How can a small helical protein cover a broad, greasy surface while satisfying the charged groups scattered across it? This site on a DUF302 domain-containing protein from Bacillota poses that problem, with aromatic and aliphatic side chains lying beside lysines and glutamates on its strands and helices.

The target sequence is: MGLVYEKSTNKSLTEAISSLESNLKESGFGILWQLNFKDKLQEKGLEFKNDFVVLEVCNPKQAKEVLEENIHIGYVLPCKMVVRREDDKTYIGMTSPEVLIGLFEGSDLKEVAKKVEESLKNSIEASL

The starting design, an 83-residue minibinder, is: STPDEFRRHRDFVEGYKGRPDLDLVLKTNFAITLLGAAARALSDEERREIEDAKAEVFGLDRFDDLYAYAAEGAVEVVRRNAQ

The predicted pose of the binder on its target:
Amino acid sequence: MGLVYEKSTNKSLTEAISSLESNLKESGFGILWQLNFKDKLQEKGLEFKNDFVVLEVCNPKQAKEVLEENIHIGYVLPCKMVVRREDDKTYIGMTSPEVLIGLFEGSDLKEVAKKVEESLKNSIEASL
Amino acid sequence: STPDEFRRHRDFVEGYKGRPDLDLVLKTNFAITLLGAAARALSDEERREIEDAKAEVFGLDRFDDLYAYAAEGAVEVVRRNAQ
Repeated sequence: MGLVYEKSTNKSLTEAISSLESNLKESGFGILWQLNFKDKLQEKGLEFKNDFVVLEVCNPKQAKEVLEENIHIGYVLPCKMVVRREDDKTYIGMTSPEVLIGLFEGSDLKEVAKKVEESLKNSIEASL
Repeated sequence: STPDEFRRHRDFVEGYKGRPDLDLVLKTNFAITLLGAAARALSDEERREIEDAKAEVFGLDRFDDLYAYAAEGAVEVVRRNAQ
């Protein structure tokens, strides 16, 4: 298992984000915030060529569960996902919650981290 | 308080200086977290606390520089892990 999971799709940026949001919702995850770095940096007069949308996602019940086990897990939350364009393809990805939550000690953390990882990975795959 | 929370977050990330892959991801995700927190800030006090943490943690003079810092980090995370 690596730090990053990312897959490509022929969907447009907008279609991929819309599909991802719908599939995340079915798994109990909401999008707390998103930002397209291309739009933001161009607004500030800086060059950034490709759409690169970062999304912060959260399942409140699972977040509460891990934070009650170890409050310091807040350093790796909310989970970060990406939808970006490169070479006429759209990519949907994430930094691995299982790896990041796995940095912390807790008797039930491994099971919850695996559930979070599977939910986000399945949401990505359903959106391809 | 929020400044103490950001300092503890910085200290957590600094513990991974010897792991270049984790160091980059943790720093990048921390920068993104600060951007999101600032975007959702409900008061001038909360916003100022986030900006103070940016200056302290990342050594940046302007909050707007954090956008470029986070973007460059995110691109590099993807680049290093695409293989």

Every structure and outcome here is a computed prediction, untested in the laboratory. Each variant carries substitutions in the binder and is compared with its parent, the best design so far.

## A hydrogen bond from helix 1

Binder H9 rests against target Y75 and hydrogen-bonds to its backbone. What does H9Y do?

The score is essentially unchanged, so the parent stays. Y9 still meets target Y75 but loses the hydrogen bond, which suggests that ring contact can suffice here.

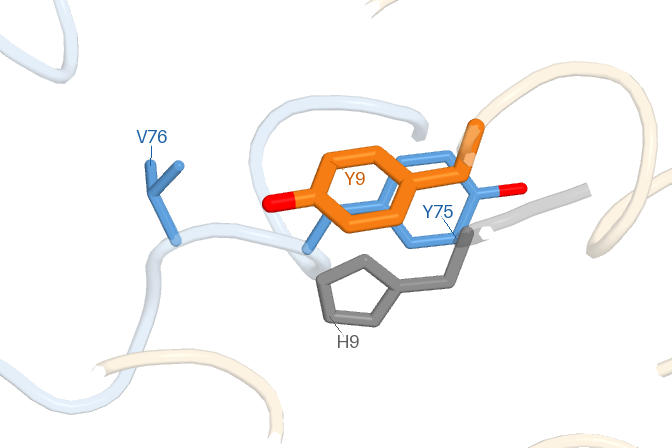
H9Y near target Y75 and V76, with the old side chain gray, the new one orange and target residues blue. Only one of the repeated predictions is pictured each time, with dashes for its possible hydrogen bonds; a bond that most other predictions lack is treated as absent in the text.

## Moving a branch

In helix 2, binder L26 touches target L103. Does the isomeric substitution L26I matter?

Hardly: the variant ties with the parent and is set aside. I26 keeps the contact, with small hydrogen-bond changes elsewhere, so either branching pattern appears to fit.

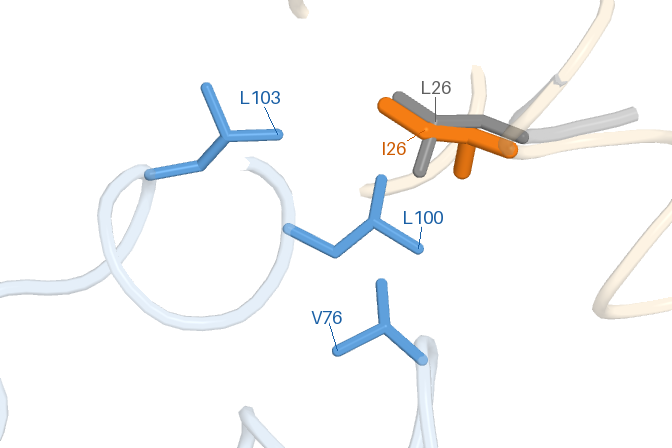
L26I beside target V76, L100 and L103.

## Substitutions across two helices

Binder N29 in helix 2 lies against target K80 and hydrogen-bonds to target T95. Binder L34 has no steady partner, and V78 in helix 4 touches target F52. How does N29H/L34V/V78I fare?

It is superior by the score and becomes the parent. H29 preserves both interactions, V34 remains unengaged, and I78 adds target R84 to its F52 contact, although binder V25 loses target T95. Fuller packing may help, but no single substitution can be credited.

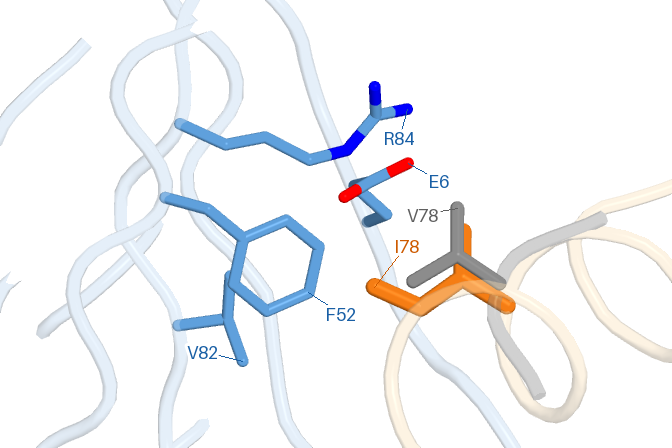
V78I among target E6, F52, V82 and R84.

## Two alanines in helix 4

Binder A68 only grazes target L41 and L46, while binder A74 sits against target F52. What follows from A68L/A74L?

The variant is far inferior by the score, and no reliable binding arrangement emerges. At least one leucine may crowd the interface or disturb the binder's fold, though this pair cannot tell us which.

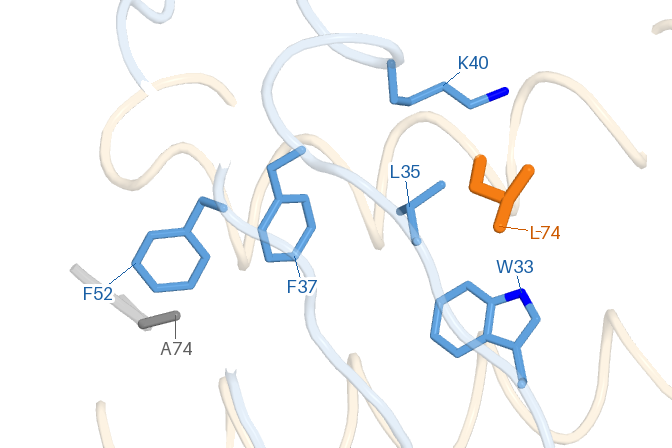
A74L overlaid on the parent's pose, near target W33, F37 and F52.

## A tyrosine hydroxyl

In helix 4, binder Y67 lies along target L35 and K40. What happens when Y67F removes its hydroxyl?

By the score, the result is greatly inferior, and the binder's placement becomes uncertain. The contacts do not explain this, since the hydroxyl has no identified bond to the target. A polar tip may simply suit the lysine-rich surroundings.

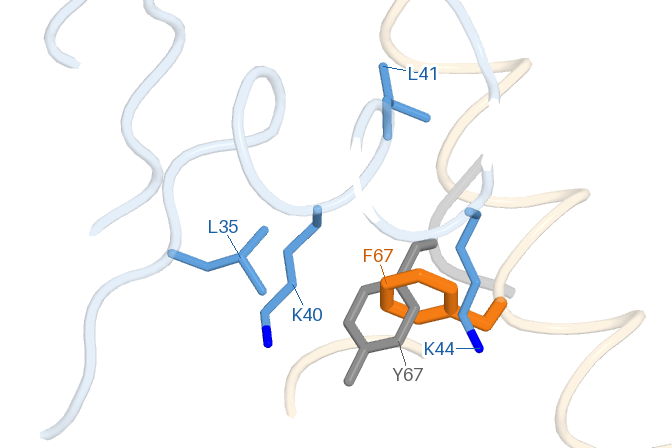
Y67F beside target L35, K40, L41 and K44.

## A ring facing a ring

Binder A71, also in helix 4, touches target F37. How does A71F compare?

It proves far inferior by the score, with no dependable model of the complex. Alanine probably lets the helix approach closely, leaving too little room for a phenyl ring.

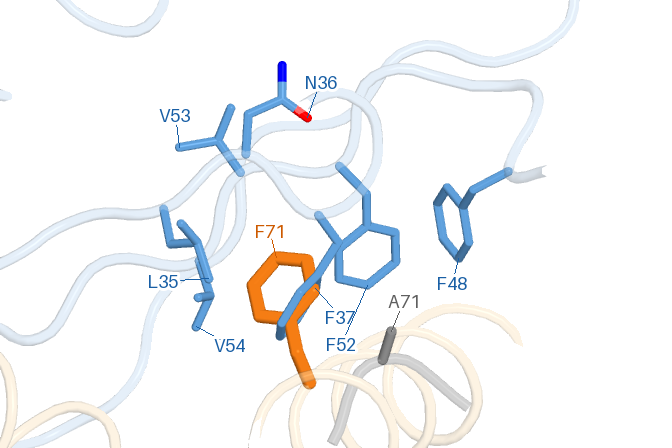
A71F overlaid on the parent's pose, near target F37, F48 and F52.

## A charge at position 22

Binder L22 in helix 2 contacts target L3, V99 and L103. What does L22E bring?

A variant markedly inferior by the score, which cannot be placed with confidence. The likely cost is losing hydrophobic packing while pushing a carboxylate among side chains that cannot replace its surrounding water.

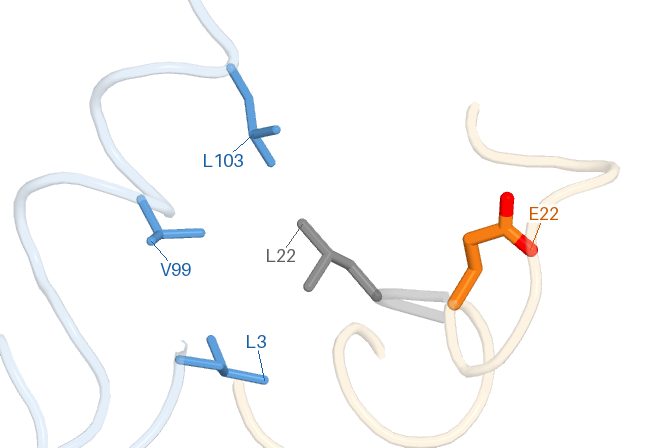
L22E overlaid on the parent's pose, beside target L3, V99 and L103.

## Helix 1 and its neighbour

Binder R8 brushes target Y75, binder F12 meets target Y75 and F104, and binder L26 touches target L103. Where does R8K/F12D/L26I land?

Far inferior to the parent by the score, with its docking unresolved. L26I alone is neutral and R8K keeps its charge, so suspicion falls on F12D, which puts an acid in an aromatic cluster. That substitution is not isolated, however.

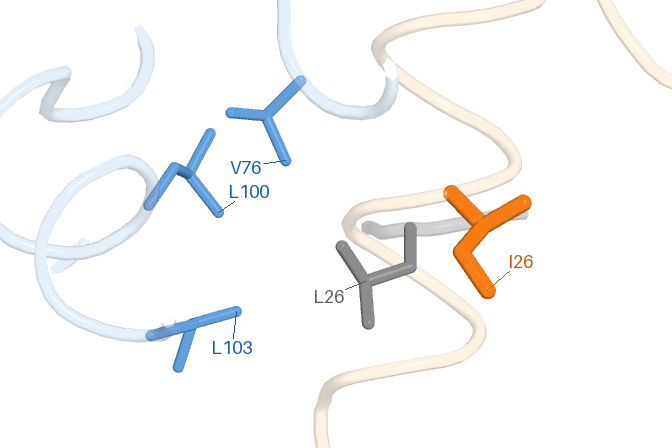
L26I overlaid on the parent's pose, near target V76, L100 and L103.

## Along the face of helix 4

Binder A70 contacts target F37, and binder I78 contacts target F52 and R84. What should we expect of A70Y/I78N?

The score marks it as greatly inferior, and its contacts cannot be trusted. Tyrosine may be too bulky at 70, asparagine too polar at 78, or both.

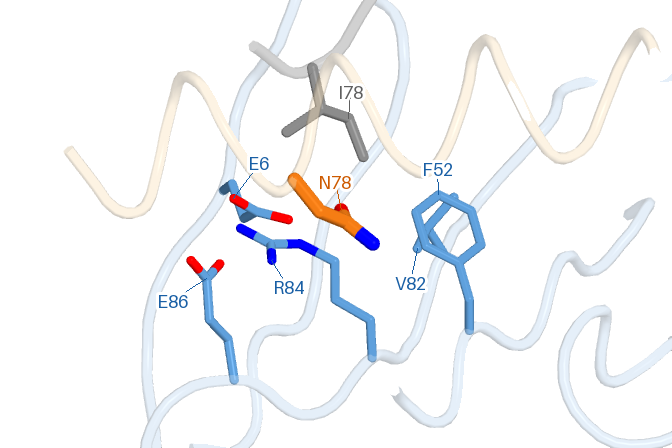
I78N overlaid on the parent's pose, near target E6, F52, V82 and R84.

## Aromatics for leucines

Binder L22 touches target L3, V99 and L103, binder L35 lies on target W33, and binder I78 meets target F52 and R84. How does L22F/L35Y/I78V perform?

This variant is far inferior by the score and has no convincing docked structure. Valine at 78 is already tolerated in the starting design, so a poor fit of one or both new rings in helix 2 seems likelier.

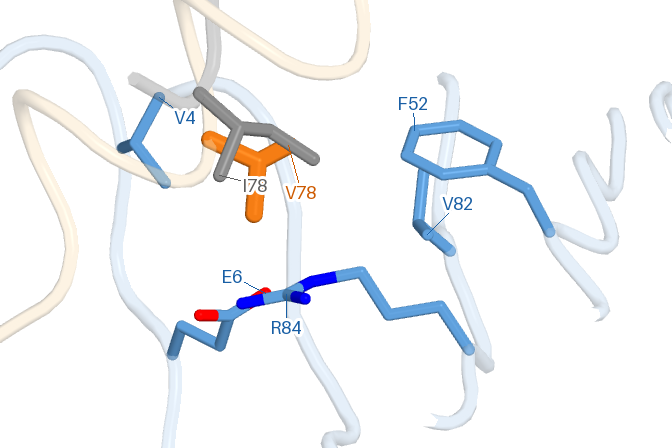
I78V among target V4, E6, F52, V82 and R84.

## Replacing two polar residues

Binder D23 in helix 2 has no consistent target contact, while N81, late in helix 4, touches target L3 and V4. What comes of D23Y/N81L?

Superior by the score, it takes over as parent. Y23 still lacks a steady partner, and L81 keeps the same neighbours. Binder F12 gains target V76 and binder V25 gains target T95 and L100, while binder I78 loses target R84. Leucine plausibly suits its nonpolar neighbours better than an amide does, though Y23 could contribute indirectly.

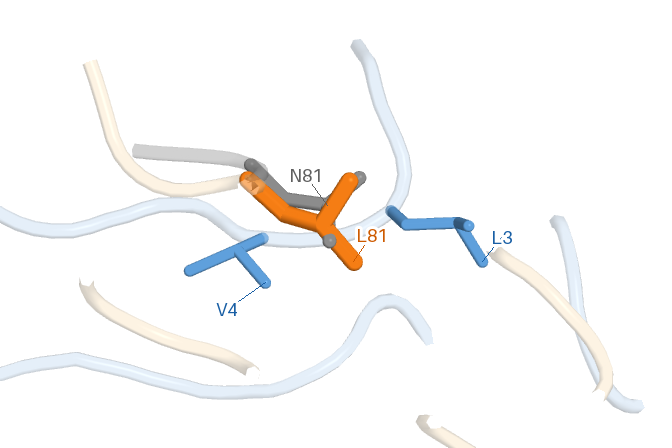
N81L beside target L3 and V4.

## Glycine in helix 3

Binder K54 makes no lasting contact with the target. Does K54G make a difference?

It does: the variant is superior by the score and is carried forward. G54 makes no steady contact either, so the interface offers no explanation. An effect on the binder's own shape or charge is possible, even though glycine usually destabilizes helices.

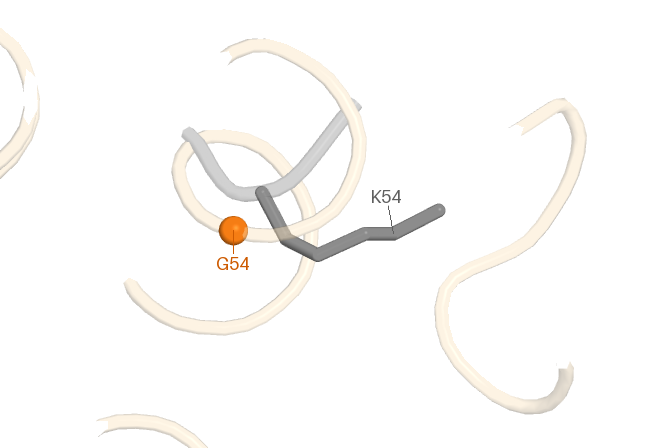
K54G, with no target residue near enough to be drawn.

## An amide and an extra carbon

Binder H29 touches target K80 and T95, hydrogen-bonding to the latter, and binder V75 meets target F48 and F52. What does H29Q/V75I change?

Little by the score, and the parent is retained. Both new residues keep those interactions. Asparagine, histidine and glutamine all make the bond from position 29, suggesting that the polar function matters more than its exact shape.

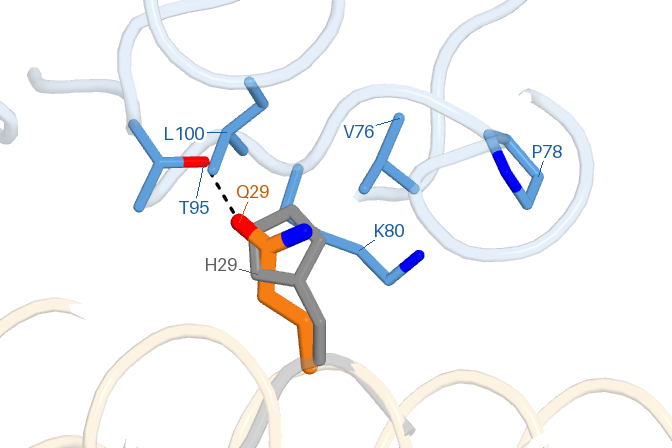
H29Q near target P78, K80, T95 and L100.

## The polar contacts of helix 2

Binder T33 hydrogen-bonds to target K80, while binder R40 touches target L32 and forms a salt bridge with target E56. How does T33F/R40T turn out?

It is inferior by a wide margin on the score, leaving the binding geometry in doubt. Neither replacement can reproduce the original polar interaction. Losing the salt bridge may be costly, but the pair does not separate the effects.

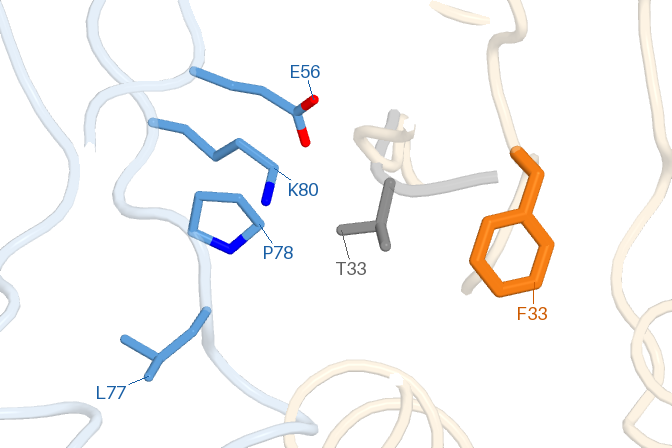
T33F overlaid on the parent's pose, near target E56, L77, P78 and K80.

## Position 74 alone

Binder A74 still sits against target F52. What does A74L do without A68L?

It scores about level with the parent and is not adopted. L74 reaches target F52, V54 and V82. Binder I78 trades target E6 for V82 and R84, and binder A82 gains target V4. Leucine evidently fits here, which points to A68L, or the combination, as the earlier problem, although the parent has since changed.

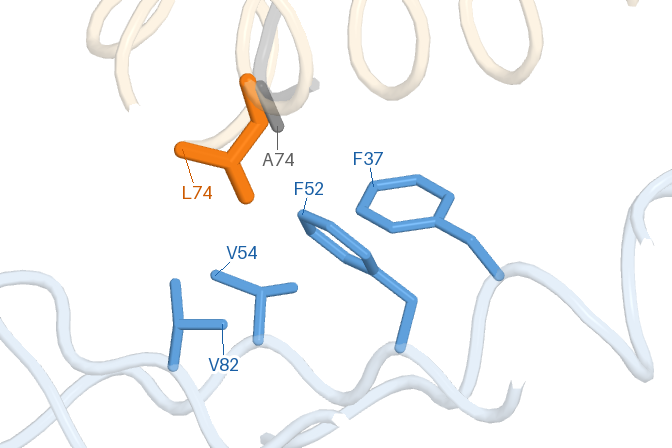
A74L among target F37, F52, V54 and V82.

## Tyrosine and methionine

Binder T33 bonds to target K80, and binder I78 now touches target E6 and F52. What is the effect of T33Y/I78M?

The score barely moves, so the parent stands. Y33 gives up the hydrogen bond and rests on target P78, while M78 adds target V4 and V82. Binder R40 gains target W33, and binder A82 gains target V4. A ring can therefore fit at 33, which makes R40T the stronger suspect in T33F/R40T, though M78 might mask a cost here.

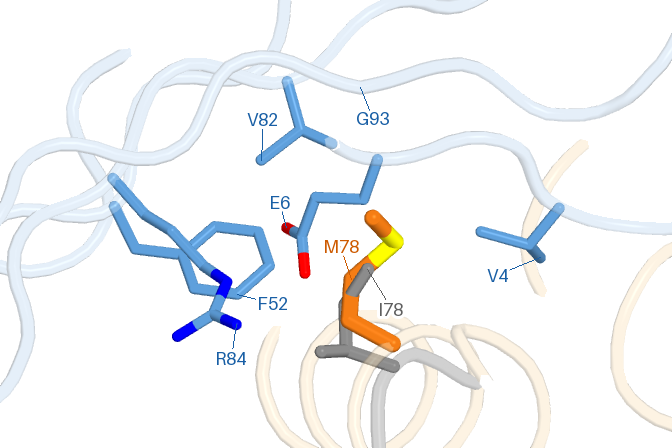
I78M near target V4, E6, F52 and V82.

## A ring near the C terminus

Binder L81 lies against target L3 and V4. How does L81F compare?

The two are comparable by the score, and leucine stays. F81 keeps both neighbours. Binder H29, R40 and I78 gain target L100, W33 and R84 respectively, while binder L22 and I78 lose target L3 and E6. This end of the helix seems to accept either hydrophobic shape.

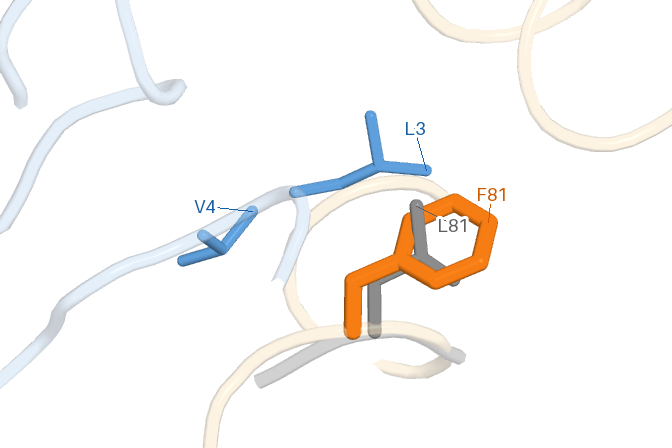
L81F beside target L3 and V4.

## What the target asks of a binder

The best design is the K54G variant, which carries D23Y/N29H/L34V/K54G/V78I/N81L in all. It is far superior to the start by the score, and its interface is predicted with confidence.

Its sequence is: STPDEFRRHRDFVEGYKGRPDLYLVLKTHFAITVLGAAARALSDEERREIEDAGAEVFGLDRFDDLYAYAAEGAVEVIRRLAQ

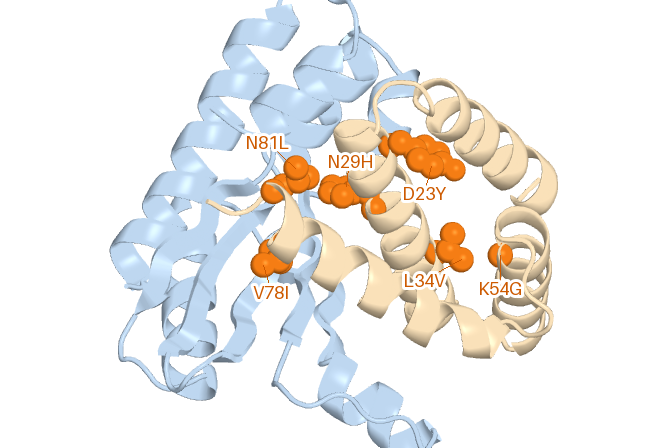
The final complex, with the target pale blue, the binder pale orange and side chains that differ from the start as orange spheres.

The predictions favor hydrophobic coverage from three helices. Binder F12 offers a ring to target Y75, V76 and F104, while aliphatic residues at binder 22, 25 and 26 cover target L3, L100 and L103, and binder L35 meets target W33. Along helix 4, they favor tyrosine at 67, alanine at 71 and probably small residues at 68 and 70. Larger nonpolar side chains fit at 74, 75, 78 and 81, although extra contacts alone do not ensure a better score.

Among these patches, the favored design keeps a hydrogen-bonding residue at 29 for target T95 and arginine at 40 for target E56. The predictions argue against an acid at 22, a ring at 71 and removing the hydroxyl at 67. Less certainly, because the evidence comes from combined substitutions, they discourage an acid at 12, an amide at 78, rings at 22 or 35, and giving up the salt bridge at 40.